# Substitutions in a minibinder against a DUF5615 domain-containing protein

Our target was a bacterial DUF5615 domain-containing protein.

Target sequence: MSRPRFLSDHDLNEHIVTGVMRLEPSLEWQRVRDVGLSERSDAEVLAYATEHGYLVVSHDVNTMPRAAYDRMRSGEKISGLFMVKQRAPVGPVIASLLLIWSASEAEEWENQVGFLPLD

Starting binder sequence: SEMLKEFTSVFNKFKSFVENVQLTPENLPEKHKIFIGYARELFQIFVKGYDELPDEGDEEMLRLLLNLFKALVAVIRLYKRKAREFKAEEAAKQ

The predicted pose of the binder on its target:
């Protein structure tokens, strides 16, 4: 049983990341640019995230879910993927992430793809 | 503040629900749904109140908000512990 940990791609609205971390400083959040993945494909980001136990949060609503599906279809796993539309209201997205962090275990999201804000 | 009144009203109901909940195999899905509903609503109220803070200078209000957040997380963790203990007890009956 483990606390959710998050990895965002380079396109995710920074206000989401900073808002979550300001409200909960103990929450672990990594950005792909901070772990050396800025030039990597969606498939490589998902592989890294699964190896290190990160839930991926992404604005790439077209290619990231396809990469996740392709990975699972090949018999591989994902730790979890959350999609955020570019125009999603920031407050509800932050609230959803705090809810996921506080009320779930990281393992609950294995092979799950969903949208934020939760509904 | 308006946020504080709204948060406190919902939080008191949530805390009471969690403290008094009696889990059964039959009611577990319903109780989980109620739990998630409270937690979701409280986080939404909290984030809205946080977004309405002045950018600077109100350190006491920030401390209050952080304490409310900690209290919310504590109640969430209490429910999760009760649910985990209930599931372990049910598994032991097999």
């Amino acid at each position: 049983m483990s606390r959710p940990r998050f990895l965002s791609d380079h396109d995710l609205n920074e206000h989401i990341v900073t808002g979550v971390m300001r409200l909960e400083p103990s929450l672990e959040w990594q950005r792909v640019r901070d772990v050396g993945l800025s030039e990597r494909s969606d498939a490589e980001v998902l592989a890294y995230a699964t190896e290190h136990g990160y839930l991926v949060v992404s604005h790439d609503v077209n290619t990231m879910p396809r990469a996740a599906y392709d990975r699972m279809r090949s018999g591989e796993k994902i730790s979890g993927l959350f999609m955020v539309k570019q125009r999603a209201p920031v407050g509800p997205v932050i609230a959803s992430l705090l809810l996921i962090w506080s009320a779930s275990e990281a393992e609950e999201w294995e092979n799950q793809v969903g949208f934020l804000p939760l509904d | 503040s308006e946020m504080l009144k709204e948060f406190t009203s919902v939080f008191n109901k949530f805390k009471s629900f969690v403290e008094n909940v009696q889990l059964t195999p039959e009611n577990l899905p319903e109780k989980h749904k109620i739990f998630i509903g409270y937690a979701r609503e409280l986080f939404q109220i909290f984030v809205k109140g946080y977004d309405e803070l002045p950018d600077e200078g109100d350190e006491e209000m920030l401390r209050l908000l952080l304490n409310l957040f900690k209290a919310l997380v504590a109640v969430i963790r209490l429910y999760k512990r009760k649910a985990r203990e209930f599931k372990a007890e049910e598994a032991a009956k097999q």

Every structure and binding effect described here was computed, and none was measured.

## R77E and K80E

The first mutant reversed two charges on binder helix 3. R77 sat near a like charge, target R3. K80 lay against target A103, hydrogen-bonded to the backbone of S104 and formed a salt bridge with E105.

Computed binding went down sharply, and the mutant could not be placed reliably on the target. A glutamate at 80 would plausibly repel target E105, although the two substitutions were not separated.

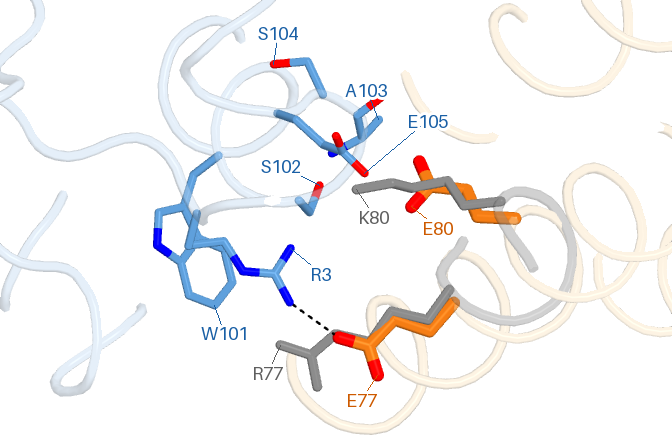
Binder substitutions R77E and K80E, with old side chains in gray, new ones in orange, and target R3 and W101 through E105 in blue. In every panel, a dashed line is a polar contact in that particular model; the text counts only contacts that most of the models share.

## V73F

With the starting design still the parent, binder V73, which rested against target W101, became phenylalanine.

This mutant ranked worse, and its position on the target was uncertain. The likely difficulty was size, since a space that suited valine may not have held an aromatic ring.

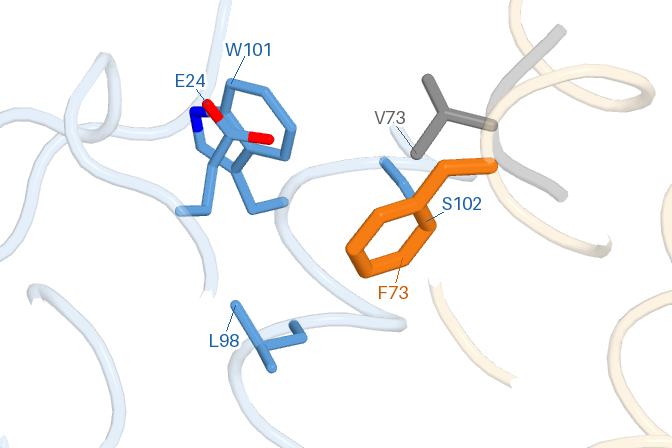
Binder V73F with target E24, L98, W101 and S102.

## A39M and R40W

Over on binder helix 2, two neighbors changed together. A39 only grazed target L99, while R40 packed against it.

The pair ranked far worse than the parent and gave no dependable model of the complex. Extra bulk around target L99 may have held the helices apart, but we cannot assign that to either substitution alone.

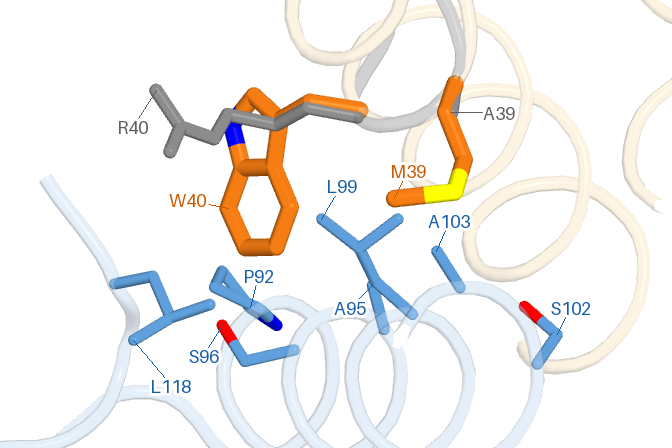
Binder A39M and R40W, laid onto the parent's pose, near target A95, S96, L99 and S102.

## A39F and R77Y

Here two aromatic rings came in. One replaced binder A39, at the edge of target L99, and the other replaced binder R77, near target R3.

Computed binding dropped a long way, with no trustworthy pose to inspect. Any relief from removing the like charge was evidently outweighed, perhaps by crowding at position 39.

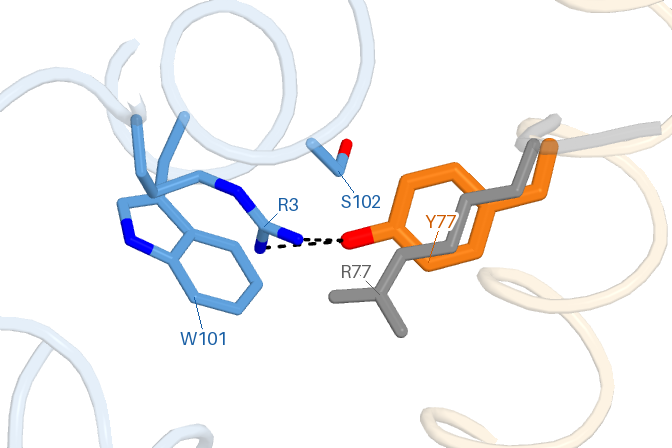
Binder R77Y with target R3, W101 and S102.

## A39D

Binder A39, with its faint contact to target L99, was then changed on its own to aspartate.

That was enough to rank the mutant far worse and leave its placement unresolved. Burying a carboxylate beside a leucine would strip away its water without supplying a partner, which probably explains the cost.

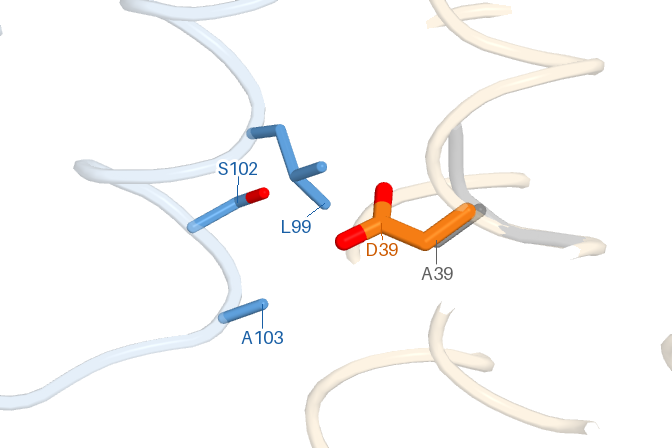
Binder A39D, overlaid on the parent's pose, with target L99, S102 and A103.

## R40M and L66Q

The next mutant put methionine in place of binder R40, which lay against target L99. On helix 3, glutamine replaced binder L66, which only brushed target L23.

Computed binding went up by a large margin, and this became the parent. M40 packed against target A95, S96 and L99, while Q66 had no consistent contact. Binder I36 and A39 settled against target L99 and binder Q44 reached target P92, although binder F43 and V47 gave up some packing. A flexible, uncharged side chain probably suited this largely nonpolar patch better than arginine. The contacts pointed toward M40, but Q66 may have contributed.

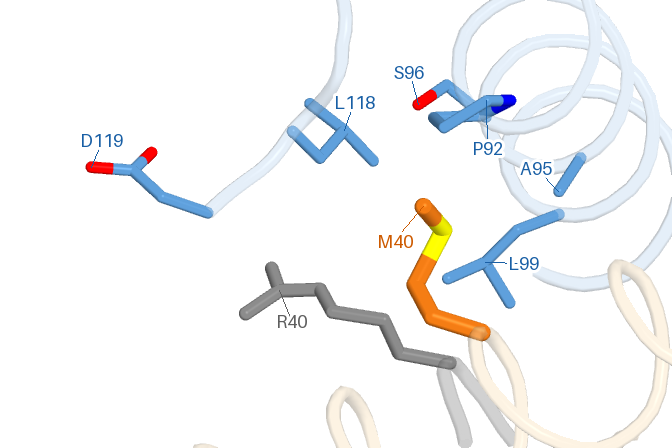
Binder R40M among target P92, A95, S96, L99, L118 and D119.

## F43I and V47L

Both of these helix 2 substitutions kept the side chain hydrophobic. In the new parent, binder F43 covered target A95, L98 and L99, and binder V47 touched target I94.

The mutant ranked far worse. I43 kept the same partners and L47 added target L23, but binder I36 lost target L99 and binder F69 lost target E24. Those modest shifts hardly explained so large a fall; the altered shapes may have disturbed how the helices seated.

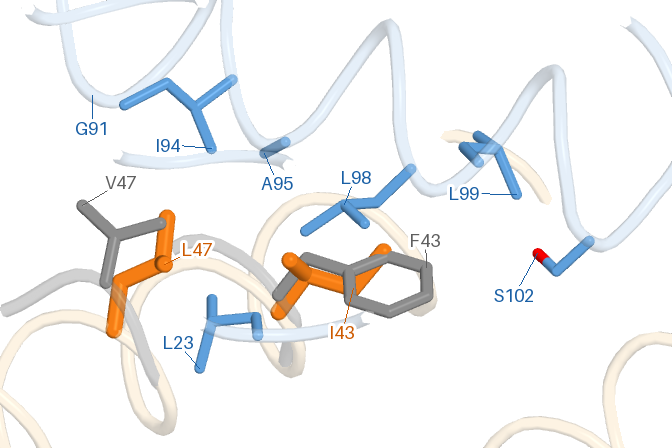
Binder F43I and V47L with target L23, I94, A95, L98 and L99.

## F69K and R77Y

Back on helix 3, lysine replaced binder F69, which contacted target L23, E24 and L98. Tyrosine replaced binder R77, which sat near target R3 and hydrogen-bonded to the backbone of S102.

Computed binding went down. Yet K69 made a salt bridge with target E24 and a hydrogen bond to the backbone of L23, and Y77 hydrogen-bonded to target R3. These polar links may not have repaid the loss of the F69 ring's packing. Binder I76 also came away from target L99.

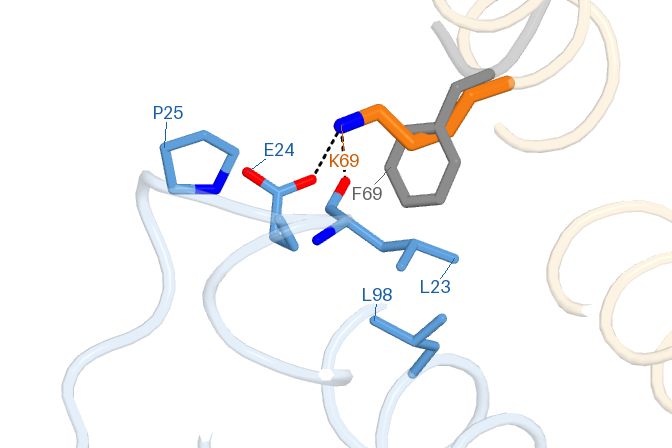
Binder F69K with target L23, E24, P25 and L98.

## F46I

A single substitution followed, turning binder F46, which leaned on target L23 from helix 2, into isoleucine.

It ranked better and was carried forward as the parent. I46 still touched target L23. Binder V47 regained target G91 and A95, and binder Y50 reached target G19, while binder A39, Q44 and I76 lost some packing. The smaller side chain seemingly let this end of the helix settle closer.

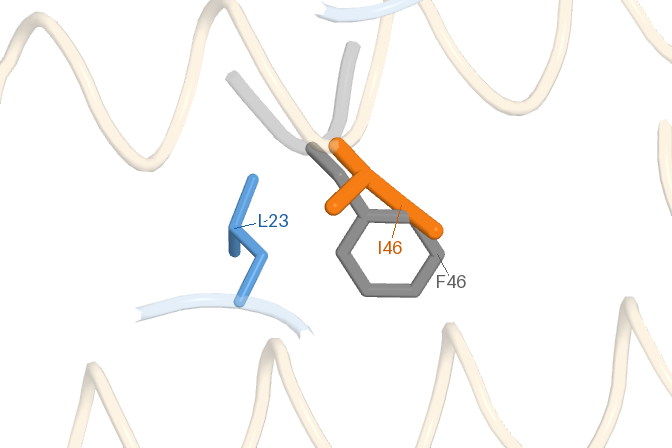
Binder F46I beside target L23.

## D51L and R77D

This mutant removed one aspartate and introduced another. Binder D51 made only glancing contact with target G91 and I94, and binder R77 still faced target R3.

Computed binding rose, so both substitutions passed into the parent. L51 remained at the fringe of the same residues, whereas D77 formed a salt bridge with target R3. Binder F43 regained target S102, and binder K80 shifted a backbone hydrogen bond from target A103 to S102. Ending the repulsion at 77 could have helped, as could removing a charge near nonpolar surface at 51.

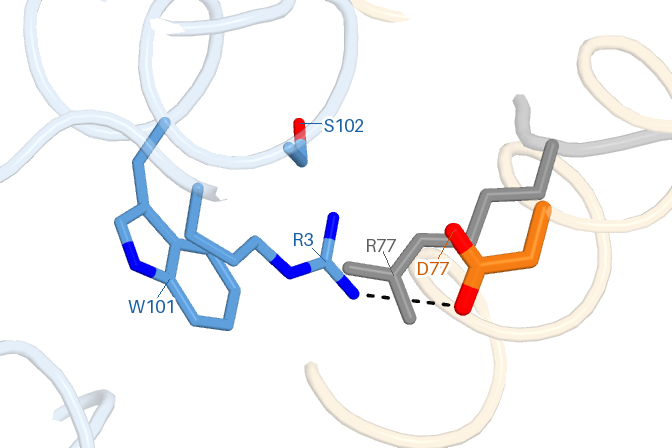
Binder R77D with target R3, W101 and S102.

## K33E and D77N

Now binder D77, the salt-bridge partner of target R3, became neutral asparagine. Binder K33, which had no stable contact, became glutamate.

The ranking hardly moved, and the parent stayed. E33 remained out of contact, and N77 only skimmed target R3 and S102. Unless the substitutions offset each other, the salt bridge itself was probably worth little.

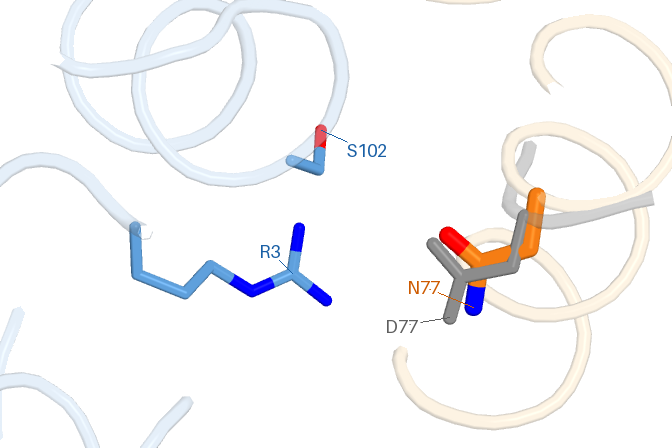
Binder D77N with target R3 and S102.

## A39K and Y50E

Two charges then entered helix 2. Binder A39 lightly touched target L99, and binder Y50 lay across target G19, R22 and L23.

Computed binding fell steeply. E50 kept those neighbors and added a salt bridge to target R22, and K39 packed against target L99. However, binder F35, I36 and M40 lost contacts with target A103, L99 and A95, respectively. The lysine may have wedged that region open, though losing the tyrosine ring could also have mattered.

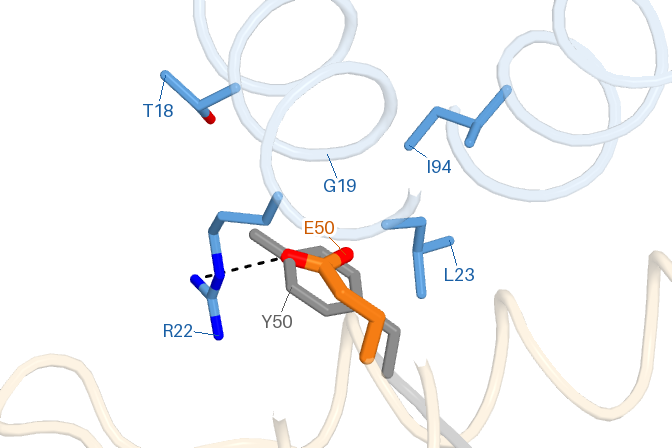
Binder Y50E with target T18, G19, R22, L23 and I94.

## F69Y and R84V

Here binder F69, nestled against target E24, L98 and W101, gained a hydroxyl. Binder R84, which made no lasting contact, became valine.

This mutant ranked level with the parent and was not kept. Y69 hydrogen-bonded to target E24 and retained packing on E24 and L98, though not W101, while V84 stayed clear of the target. Preserving the ring appeared sufficient, and the new hydrogen bond brought no evident net gain.

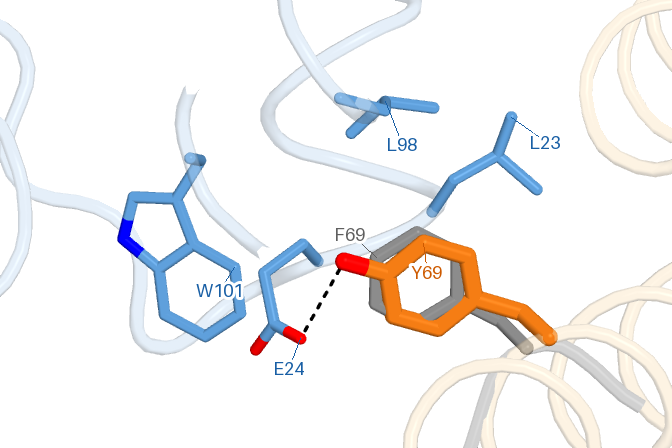
Binder F69Y with target L23, E24, L98 and W101.

## F43M and L62E

Methionine next replaced binder F43, which spanned target A95, L98, L99 and S102. Glutamate replaced binder L62, just within reach of target R22.

Computed binding was essentially unchanged, leaving the parent in place. M43 held only target A95 and L98, and E62 formed a salt bridge with target R22. Either methionine was an adequate stand-in, or the new charge pair made up for the thinner packing.

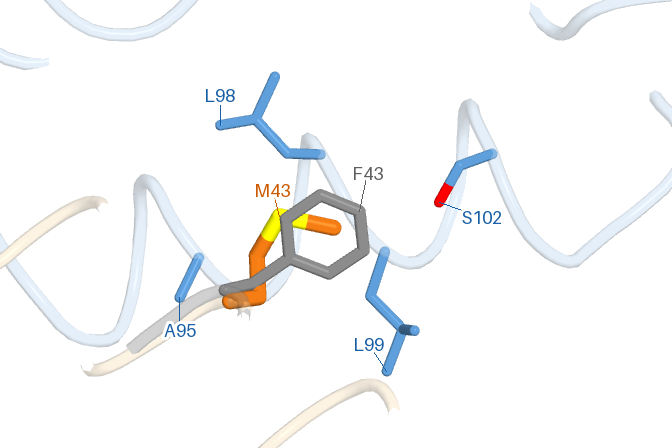
Binder F43M with target A95, L98, L99 and S102.

## I46L and L62V

These were two conservative swaps, at binder I46, which touched target L23, and at binder L62, which grazed target R22.

The mutant ranked about the same and was set aside. L46 had no steady contact, while V62 packed against target R22. This suggested that direct contact from position 46 was dispensable, or that V62 compensated.

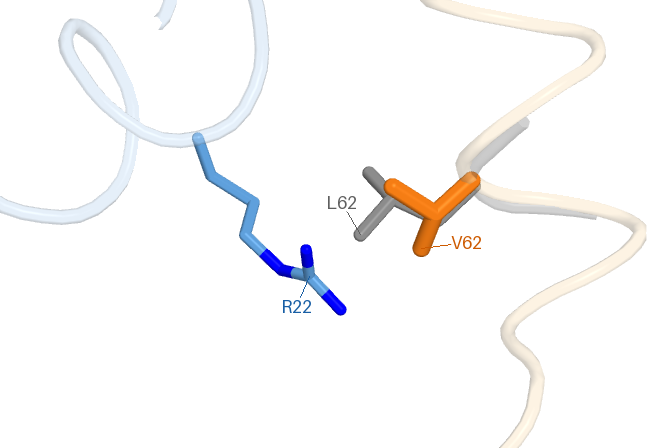
Binder L62V beside target R22.

## I76N

On helix 3, binder I76 sat against target S102 and A103. It became asparagine, similar in size but polar.

Down went computed binding. N76 hydrogen-bonded to target S102 but lost the isoleucine's packing, so a snug nonpolar fit seemed to be worth more here than a hydrogen bond.

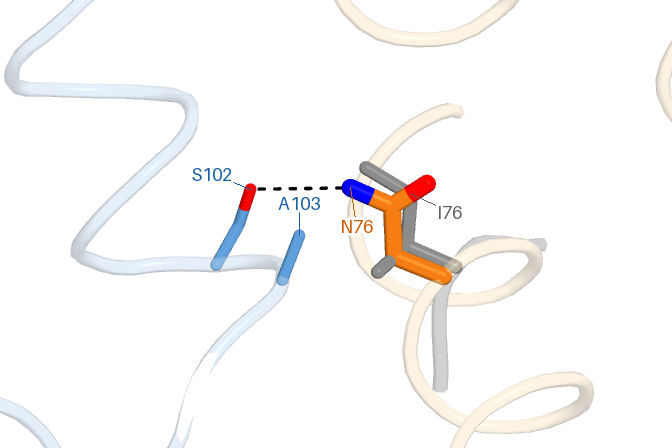
Binder I76N with target S102 and A103.

## F35G and A39G

Two helix 2 side chains were then removed altogether. Binder F35 had rested on target A103, and binder A39 had scarcely reached target L99.

There was no appreciable change in rank, and the parent was retained. G35 lost the contact, G39 stayed marginal, and binder I36 slipped off target L99. Apparently the F35 ring contributed little, and position 39 could afford to shrink.

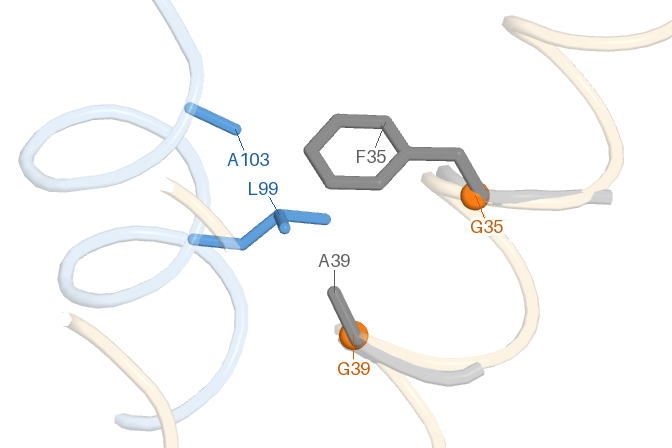
Binder F35G and A39G with target L99 and A103.

## I46F and I76L

This mutant returned binder I46, against target L23, to phenylalanine. It also changed binder I76, against target S102 and A103, to leucine.

It ranked far below the parent. F46 still contacted target L23, but L76 barely reached its two partners. Phenylalanine at 46 had already ranked worse than isoleucine, and looser packing at 76 may have added to the cost.

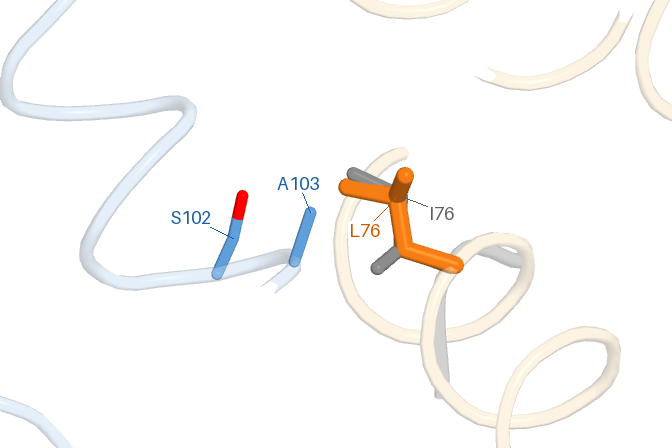
Binder I76L with target S102 and A103.

## R84I

Binder R84, far along helix 3 and without a regular target partner, became isoleucine.

Computed binding held about steady, and the substitution was not carried forward. I84 merely brushed target M1, so this position was probably too peripheral to matter much.

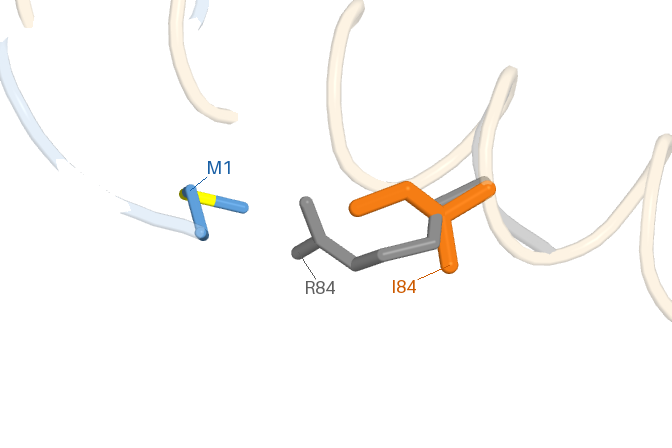
Binder R84I near target M1.

## R40M, F46I, D51L, L66Q and R77D together

The best design overall carried these five substitutions. It ranked far better than the start, and its interface was predicted with confidence.

Final binder sequence: SEMLKEFTSVFNKFKSFVENVQLTPENLPEKHKIFIGYAMELFQIIVKGYLELPDEGDEEMLRLLQNLFKALVAVIDLYKRKAREFKAEEAAKQ

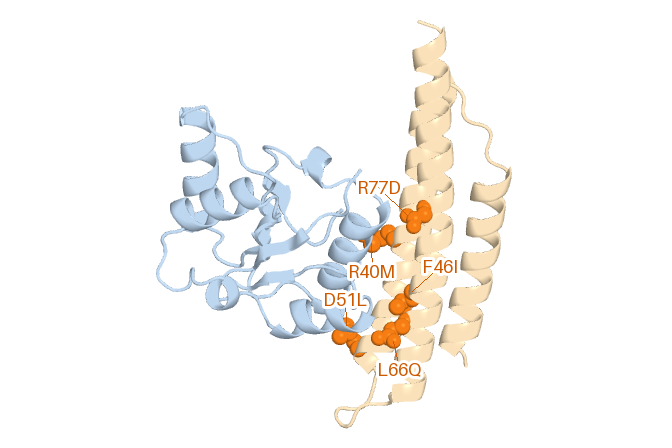
The whole final complex, with the target in pale blue, the binder in pale orange and the side chains that differ from the start as orange spheres.

So what did this target want? The predictions favored a mostly hydrophobic face built from two binder helices. On helix 2, M40 and F43 covered the target patch around A95 and L99, V47 met target G91, I94 and A95, and I46 and Y50 lay by target L23. Position 46 did better with an aliphatic side chain than with phenylalanine, and methionine was tolerated at 43 alongside L62E. On helix 3, the predictions favored an aromatic ring at 69, compact valine at 73 against target W101, and isoleucine at 76 against target S102 and A103.

Around that core, the favored design paired binder E59 with target R22 and binder K80 with target E105, while binder Q66 hydrogen-bonded to the backbone of target R22. Aspartate or asparagine suited position 77, opposite target R3.

The predictions argued against aspartate at 39, phenylalanine at 73 and asparagine at 76. Paired substitutions also cautioned against anything bulky at 39, reversing the charge at 80, and combining I43 with L47. Above all, a new hydrogen bond or salt bridge gave no gain in computed binding when it came at the expense of a well-fitted hydrophobic side chain.